Shaping a minibinder against a Nudix hydrolase domain

A tryptophan on a loop was the landmark of the binding site on the target, a bacterial Nudix hydrolase domain-containing protein. The binder was a 94-residue miniprotein. Nothing was measured experimentally; all structures and binding effects were computed predictions.

Target sequence: MPAVLVYARRSGRVLMIHRDARDQASDYHSGKWNGLGGKCEPDESPRQTAKRELREESGLDLAEESFRPLGVLQFPNFKAHKSEDWLAFVFTVDVPDAAQVLGGPEGSLHWIPDSDVPSLALWKGDALFLPYVLAQRPFIGTIWYEGEEVSRHWIQVLS

Starting binder: DDDLDDDDLEDRIERAFRRYKRAASRIINALKRLILALKKNAKDPRNRRIIKRAKKIIRKLVRIAKRFYNKYFKNDPASPFMGVLPGDDDLDDD

A model of the two together, with the target as the first chain:
């Protein structure tokens, strides 16, 4: 299953999603923080997917050429009930200061200082590769999940 | 897509949700841009009425997406890759 993760960056901050319940008394499972992203559509390149997902989730409509590939992550058997491996293409994009994000600090989207990202409630696999995203170091890797836990991982930085 | 005998029902539900999300996101983003433009002169009663109507539409579209997500995807291991609509929580009713 091809997918993307997109880390939009501006002025030493990264755009993150917080899956917080702002409706009734519903508690979402974990209150995790994520990068933006999603599944590739049929006949769609990963960079086209990154542009589309960023636009759909944040209203940021940036040129396709500004999305820089940074890494590739394999998640073996990520949907175990489907016997389905996932392959995520990781992108960064620099956001102009004048660009308008649709949503605010009280919404699901937040500009998080790079220094604060390690202290967020992250998926355990995200904590393993996000330092390379923040340092802008290209990487490839594989992250084996069992539920919310990482049972095994391998990450190689591509100098 | 073909018929249900060739596809997993789960995959059809997910594709339908992605189609809904894409369409709703376009509408929500357009309405949020309209709200921001009208807030520059929010004392105008016409602008206040339009903002109220726009917020109501956004909340409805977000509520439909949240019900869909909670029913089918809340505990899905692929949750880190599920997109989200722009939220309605930056919409103040004051």
């Amino acid at each position: 299953m091809p997918a993307v993760l997109v880390y939009a960056r501006r002025s030493g901050r990264v755009l993150m999603i917080h899956r917080d319940a702002r409706d009734q008394a519903s508690d979402y499972h974990s209150g995790k923080w994520n990068g933006l992203g999603g599944k590739c559509e049929p006949d769609e390149s990963p960079r086209q997917t990154a542009k589309r997902e960023l636009r759909e989730e944040s209203g940021l409509d940036l040129a396709e050429e500004s999305f820089r590939p940074l890494g590739v992550l394999q998640f073996p058997n990520f949907k175990a009930h489907k016997s389905e491996d996932w392959l995520a293409f990781v992108f960064t994009v620099d956001v102009p200061d004048a660009a308008q994000v649709l949503g605010g600090p009280e919404g699901s989207l937040h500009w998080i200082p790079d220094s604060d990202v390690p202290s967020l409630a992250l998926w355990k696999g995200d904590a393993l590769f996000l330092p390379y995203v923040l340092a802008q170091r290209p990487f490839i890797g594989t992250i084996w999940y069992e539920g919310e836990e990482v049972s095994r991982h391998w990450i190689q930085v591509l100098s | 897509d073909d018929d249900l005998d060739d596809d997993d029902l789960e995959d059809r539900i997910e594709r339908a949700f992605r189609r809904y999300k894409r369409a709703a996101s376009r509408i929500i983003n357009a309405l949020k841009r309209l709200i921001l433009a009208l807030k520059k002169n929010a004392k105008d009663p016409r602008n206040r009425r339009i903002i109220k109507r726009a917020k109501k539409i956004i909340r409805k579209l977000v509520r439909i997406a949240k019900r869909f997500y909670n029913k089918y995807f809340k505990n899905d291991p692929a949750s880190p890759f599920m997109g989200v609509l722009p939220g309605d929580d930056d919409l103040d009713d004051d």

Initially, binder Pro80 rested on that tryptophan, target Trp123, and binder Phe81 sat among hydrophobic side chains. The binder's helix 1 ran along a largely charged surface. Each step mutated the baseline, the best design up to that point. Below, residues belong to the binder unless marked as the target's.

Step 1. Serine 25 to lysine, proline 77 to methionine and aspartate 89 to asparagine were examined, and predicted binding was diminished. Lys25 in helix 1 traded packing on target Glu56 for a salt bridge to target Glu57. Met77 found no stable partner, and Asn89 lost the packing on target Gly107. The pose shifted, and Ala78 left target Phe78 and Trp86. The baseline stayed.

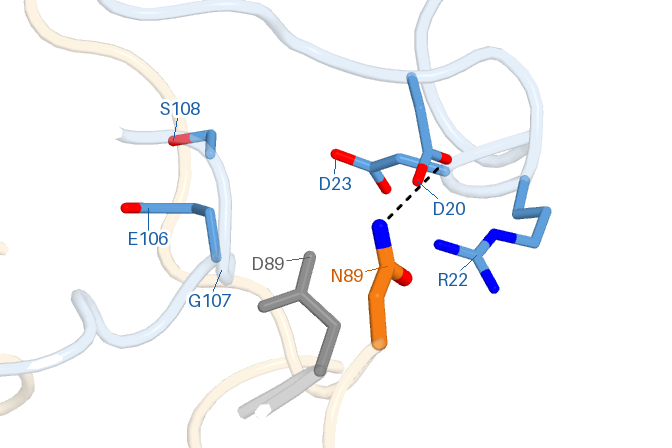
Aspartate 89 (gray) to asparagine (orange), with target residues including Asp20, Glu106 and Gly107 in blue. The close-ups each come from a single predicted structure, whose polar contacts are dashed; the description keeps to bonds found in a majority of the models.

Step 2. Proline 80 to arginine, glycine 87 to serine and aspartate 90 to serine were predicted to stabilize the complex. Arg80 in helix 3 kept the contact with target Trp123 and added packing on target Phe78, a hydrogen bond to target Asn34 and a salt bridge to target Asp126. A long cation plausibly suited this mix of rings and acid, although both serines also gained packing, around target Gly103, Gly107 and Ser108. All three were carried forward.

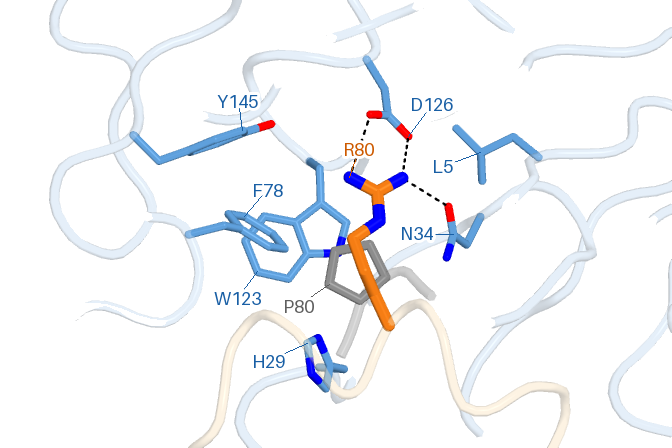
Proline 80 to arginine, with target Asn34, Phe78, Trp123 and Asp126.

Step 3. With arginine 33 to leucine, tyrosine 69 to histidine and aspartate 89 to glutamate in place, the binder was predicted to underperform the baseline. Leu33 in helix 1 still touched target Leu102 but lacked a donor for the hydrogen bond to the target Gly59 backbone. His69 gained a hydrogen bond to target Arg19, while Glu89 lost the salt bridge to target Arg22. The losses may have outweighed the gains, and the set was dropped.

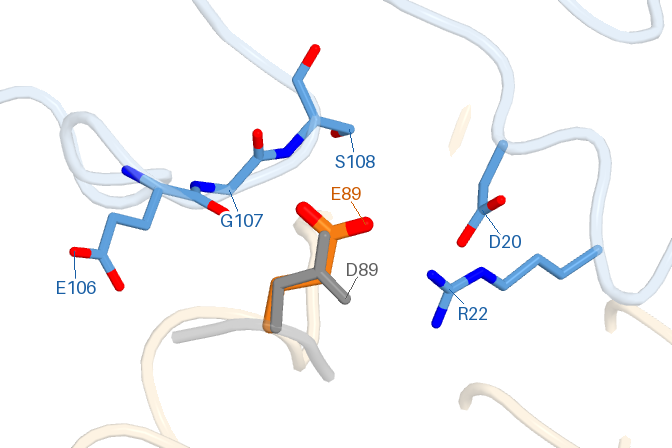
Aspartate 89 to glutamate, with target Asp20, Arg22 and Ser108.

Step 4. Arginine 59 to lysine, glycine 83 to leucine and valine 84 to alanine were examined, and predicted binding was essentially unaffected. Position 59 stayed off the interface. In the loop after helix 3, Leu83 reached target His29, whereas Ala84 gave up packing on target Ile17 and a backbone hydrogen bond to target Glu57. These effects perhaps cancelled, and the baseline stood.

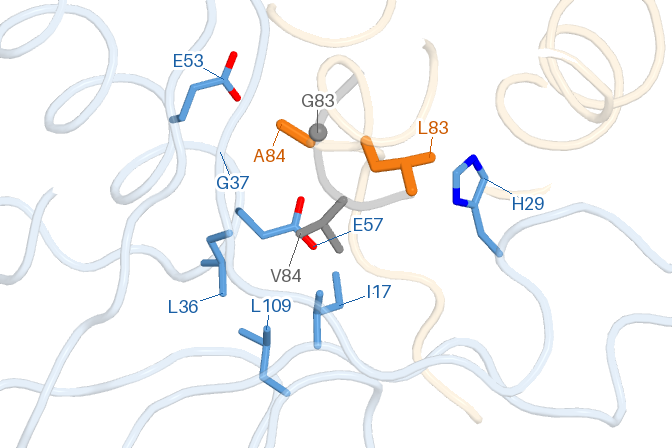
Valine 84 to alanine and glycine 83 to leucine, with target Ile17, His29 and Glu57.

Step 5. Arginine 33 to tryptophan, lysine 74 to glutamate, arginine 80 to histidine and valine 84 to alanine were predicted to destabilize the complex severely. No reliable binding arrangement emerged, so new contacts could not be read. Shorter and mostly neutral, histidine probably could not replace the Arg80 salt bridge to target Asp126, but the other mutations clouded the blame. None was kept.

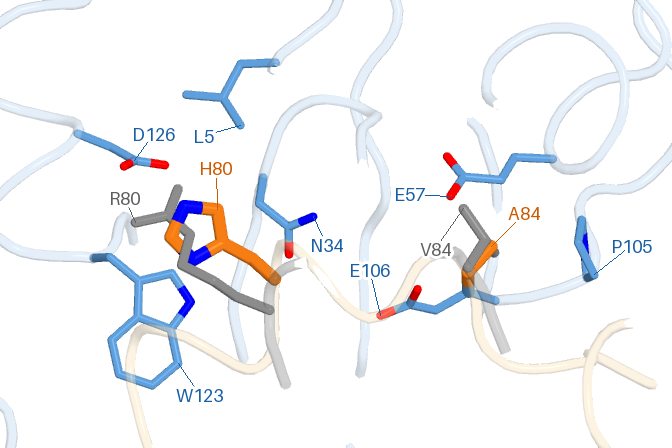
Arginine 80 to histidine and valine 84 to alanine, with target Glu57, Trp123 and Asp126.

Step 6. With leucine 36 to isoleucine, serine 79 to tyrosine and leucine 85 to proline in place, the binder was predicted to outperform the baseline. Tyr79 in helix 3 packed against target His29, where serine had made a hydrogen bond. Ile36 remained peripheral, and Pro85 had no lasting contact, though it may have stiffened its loop. The contacts did not clearly explain the gain. This became the baseline.

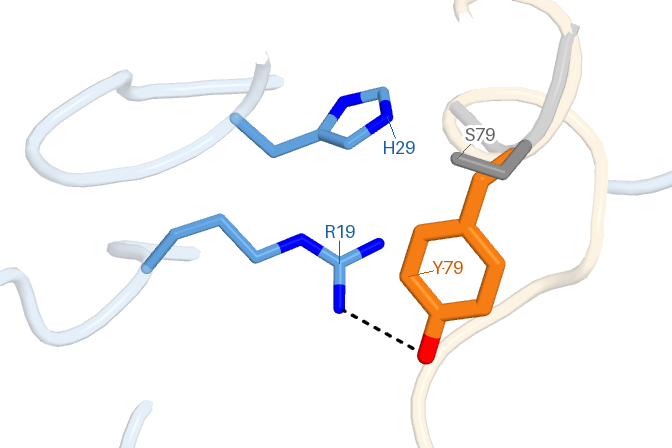
Serine 79 to tyrosine, with target Arg19 and His29.

Step 7. Asparagine 29 to aspartate, tyrosine 69 to asparagine, proline 77 to leucine and aspartate 89 to tyrosine were examined, and predicted binding was greatly diminished. Asp29 gained a salt bridge to target Arg55 but lost hydrogen bonds to the backbone of target Arg55 and Glu56, presumably because a carboxylate cannot donate them. Nearby Arg33 also lost its contacts, and Asn69 no longer reached target Asp27 or His29. Although Leu77 added packing on target Tyr145, the set was discarded.

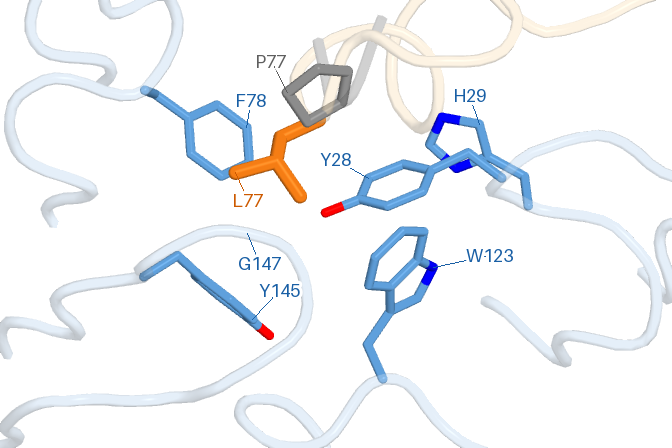
Proline 77 to leucine, with target Tyr28, Phe78, Trp123 and Tyr145.

Step 8. Glutamate 10 to asparagine, arginine 18 to lysine and phenylalanine 81 to tryptophan strongly destabilized the modelled complex. The binder could not be placed with confidence. Phe81 had filled a pocket lined by target Ala3, Leu5, Phe75, Phe78, Trp86 and Ala88, where tryptophan may have been too bulky. The helix 1 mutations also endangered salt bridges to target Lys79 and Glu41. The baseline remained.

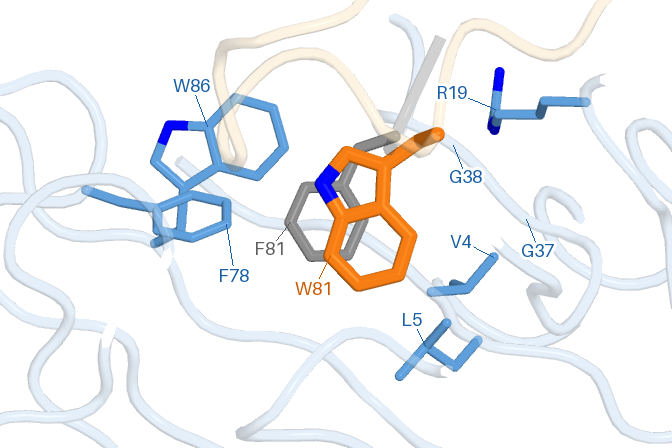
Phenylalanine 81 to tryptophan, with target Leu5, Phe78 and Trp86.

Step 9. With lysine 32 to glutamine, arginine 33 to lysine, lysine 74 to arginine and aspartate 93 to glutamate, the binder was predicted to fall below the baseline. Arg74 gained a salt bridge to target Asp27, but Lys33 lost the hydrogen bond to the target Gly59 backbone, suggesting that charge alone could not replace arginine's reach. Asn29 and Val84 also shed contacts. Nothing was retained.

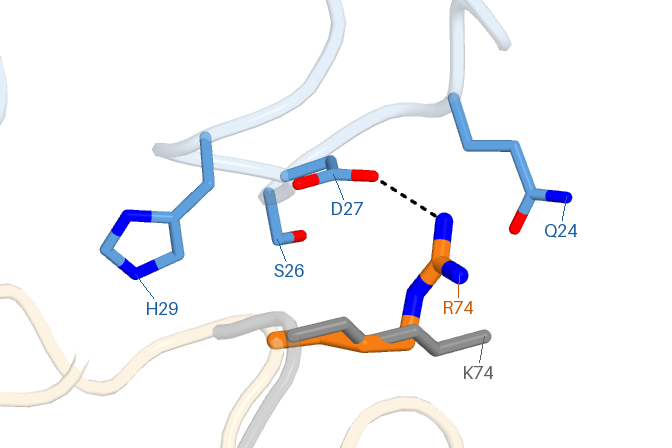
Lysine 74 to arginine, with target Gln24, Ser26 and Asp27.

Step 10. Glutamate 10 to lysine, arginine 22 to histidine and lysine 66 to arginine were examined, and computed binding hardly changed. His22 in helix 1 replaced a salt bridge to target Glu41 with hydrogen bonds to target Glu41 and Glu56, and removed a positive charge beside target Arg52. Lys10 lost the salt bridge to target Lys79, and Arg66 approached the like-charged target Arg22. The trades apparently balanced, and the baseline stayed.

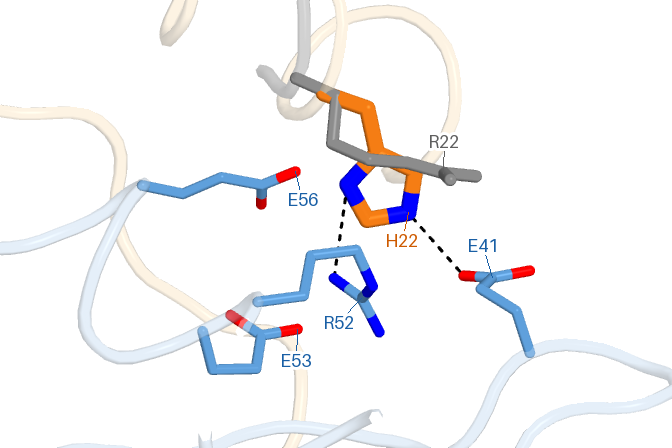
Arginine 22 to histidine, with target Glu41, Arg52 and Glu56.

Step 11. Asparagine 70 to aspartate, asparagine 75 to leucine and arginine 80 to lysine left the predicted stability of the complex about the same. Lys80 preserved contacts with target Asn34, Trp123 and Asp126, suggesting that either long cation could serve. Asp70 lost its hold on target Gln24, while Leu75 settled against target Ser26 and Tyr28. The set was not adopted.

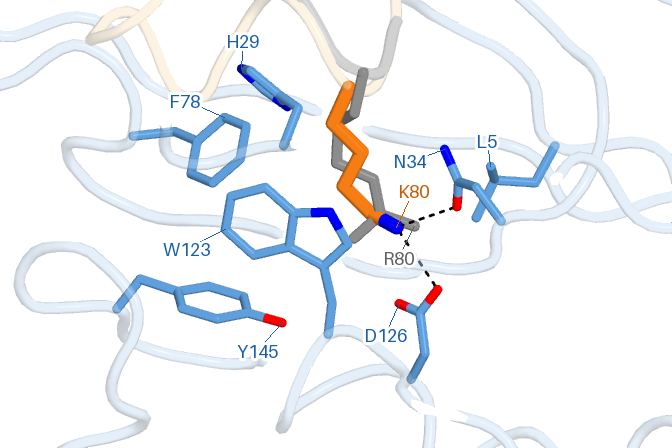
Arginine 80 to lysine, with target Asn34, Trp123 and Asp126.

Step 12. With arginine 33 to phenylalanine, lysine 74 to leucine, alanine 78 to isoleucine and valine 84 to aspartate, the binder was predicted to trail the baseline by far. Asp84 formed a salt bridge to target Arg19, and Ile78 packed more widely. However, Phe33 lost the hydrogen bond to target Gly59, Leu74 lost backbone pairing with target Tyr28, and Tyr69 left target Asp27 and His29. Those losses probably dominated, and the baseline held.

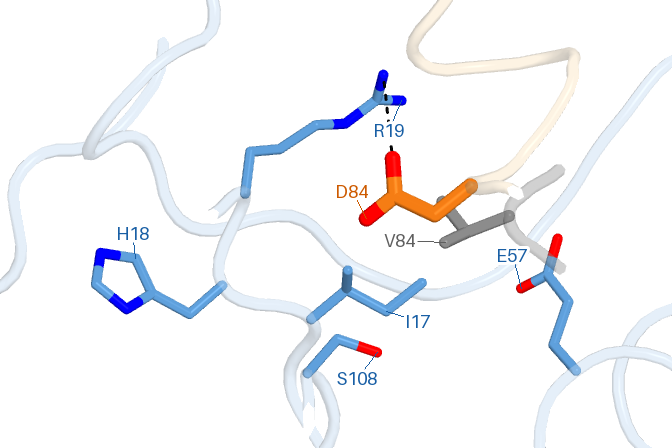
Valine 84 to aspartate, with target Ile17, Arg19 and Glu57.

Step 13. Arginine 15 to leucine, alanine 65 to leucine, asparagine 70 to aspartate and tyrosine 79 to glycine were examined, and predicted binding was enhanced. Asp70 in helix 2 exchanged a hydrogen bond to target Gln24 for salt bridges to target Arg19 and Arg22. It had found no partner in step 11, so context seemed to matter. Neither leucine engaged the target, and Gly79 only grazed target His29, showing that the tyrosine was dispensable here. All four entered the baseline.

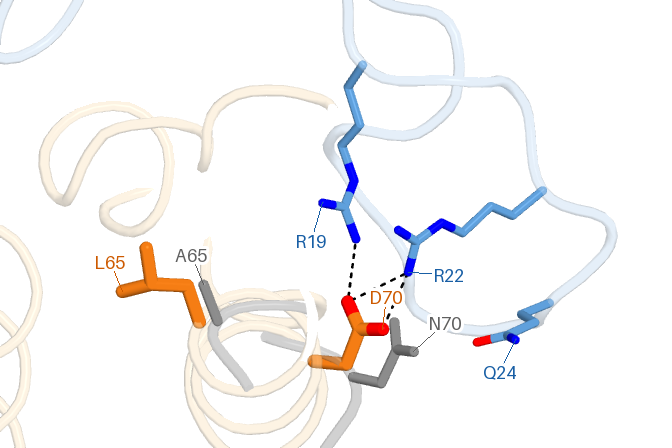
Asparagine 70 to aspartate and alanine 65 to leucine, with target Arg19, Arg22 and Gln24.

Step 14. Serine 25 to asparagine, tyrosine 69 to histidine, phenylalanine 81 to isoleucine and serine 90 to tyrosine were predicted to destabilize the complex sharply. Ile81 no longer reached target Ala3, Leu5, Phe75 or Ala88, probably leaving the pocket underfilled. Tyr90 also lost packing on target Glu106, while Asn25 and His69 kept their partners. The set was rejected.

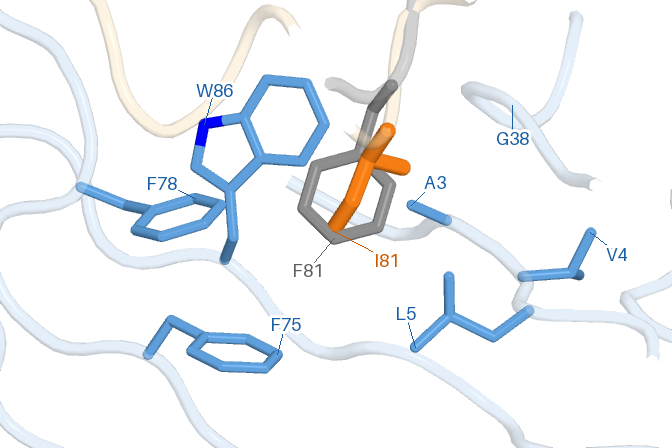
Phenylalanine 81 to isoleucine, with target Ala3, Leu5, Phe75 and Trp86.

Step 15. With phenylalanine 68 to tryptophan, alanine 78 to methionine, glycine 83 to glutamine and proline 86 to phenylalanine, the binder was predicted to surpass the baseline. Met78 in helix 3 added target Phe78 to its packing on target Lys79 and Trp86, its flexible chain plausibly fitting against the rings. Gln83 reached target Ile17 and Asn34, and Pro85 gained packing too. Trp68 and Phe86 made little or no contact. Credit could not be divided, and all four were kept.

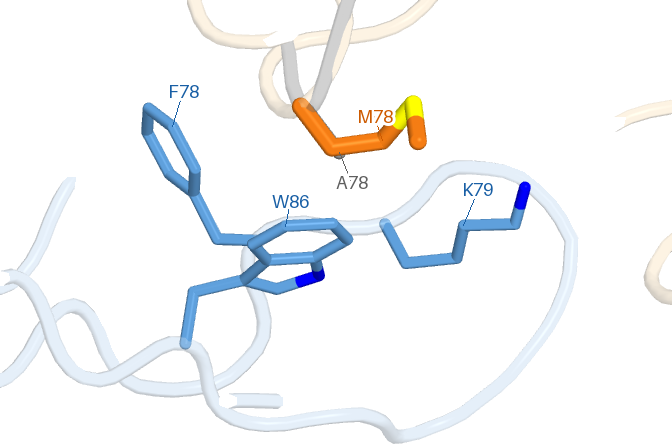
Alanine 78 to methionine, with target Phe78, Lys79 and Trp86.

Step 16. Glutamate 14 to phenylalanine, arginine 22 to methionine, methionine 78 to leucine and methionine 82 to arginine were examined, and predicted binding fell steeply. No trustworthy complex was obtained. The first two removed charges that had paired with target Lys39 and Glu56, and Arg82 may have been repelled by target Lys39, against which methionine had packed. The baseline was unchanged.

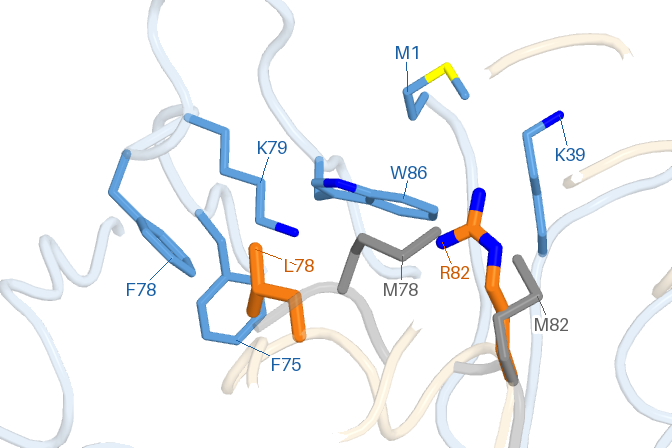
Methionine 78 to leucine and methionine 82 to arginine, with target Lys39, Phe78 and Trp86.

The best design came from step 15 and accumulated the changes of steps 2, 6, 13 and 15. It had a confidently modelled interface and was predicted to bind far better than the start.

Final binder: DDDLDDDDLEDRIELAFRRYKRAASRIINALKRLIIALKKNAKDPRNRRIIKRAKKIIRKLVRILKRWYDKYFKNDPMGRFMQVPFSDDSLDDD

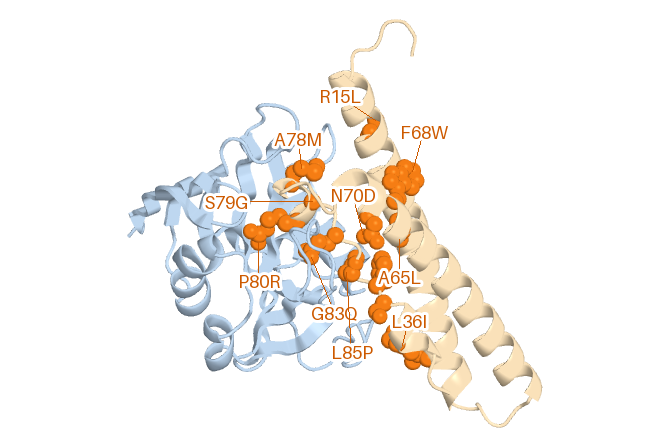
The final complex, with the target pale blue, the binder pale orange and side chains that differ from the start as orange spheres.

The predictions favored an interface centered on helix 3, although grouped mutations made each preference an inference. They favored phenylalanine at 81 in the hydrophobic pocket, arginine or lysine at 80 against target Trp123 and Asp126, and methionine at 78 beside target Phe78 and Trp86. Around this core, they favored the donors Asn29 and Arg33 facing the target backbone, Tyr69 and Lys74 along the target loop from Asp27 to His29, an acid at 70 near target Arg19, and Gln83 against target Ile17. Charged helix 1 residues supplied salt bridges, with some latitude at 10 and 22.

The predictions disfavored sets that enlarged or shrank Phe81, put histidine at 80, or replaced Asn29, Arg33, Tyr69 or Lys74. Sets altering Ser25, Pro77 or Asp89 also fared poorly. A new salt bridge did not rescue designs that gave up the hydrogen bonds from positions 29 or 33 to the target backbone.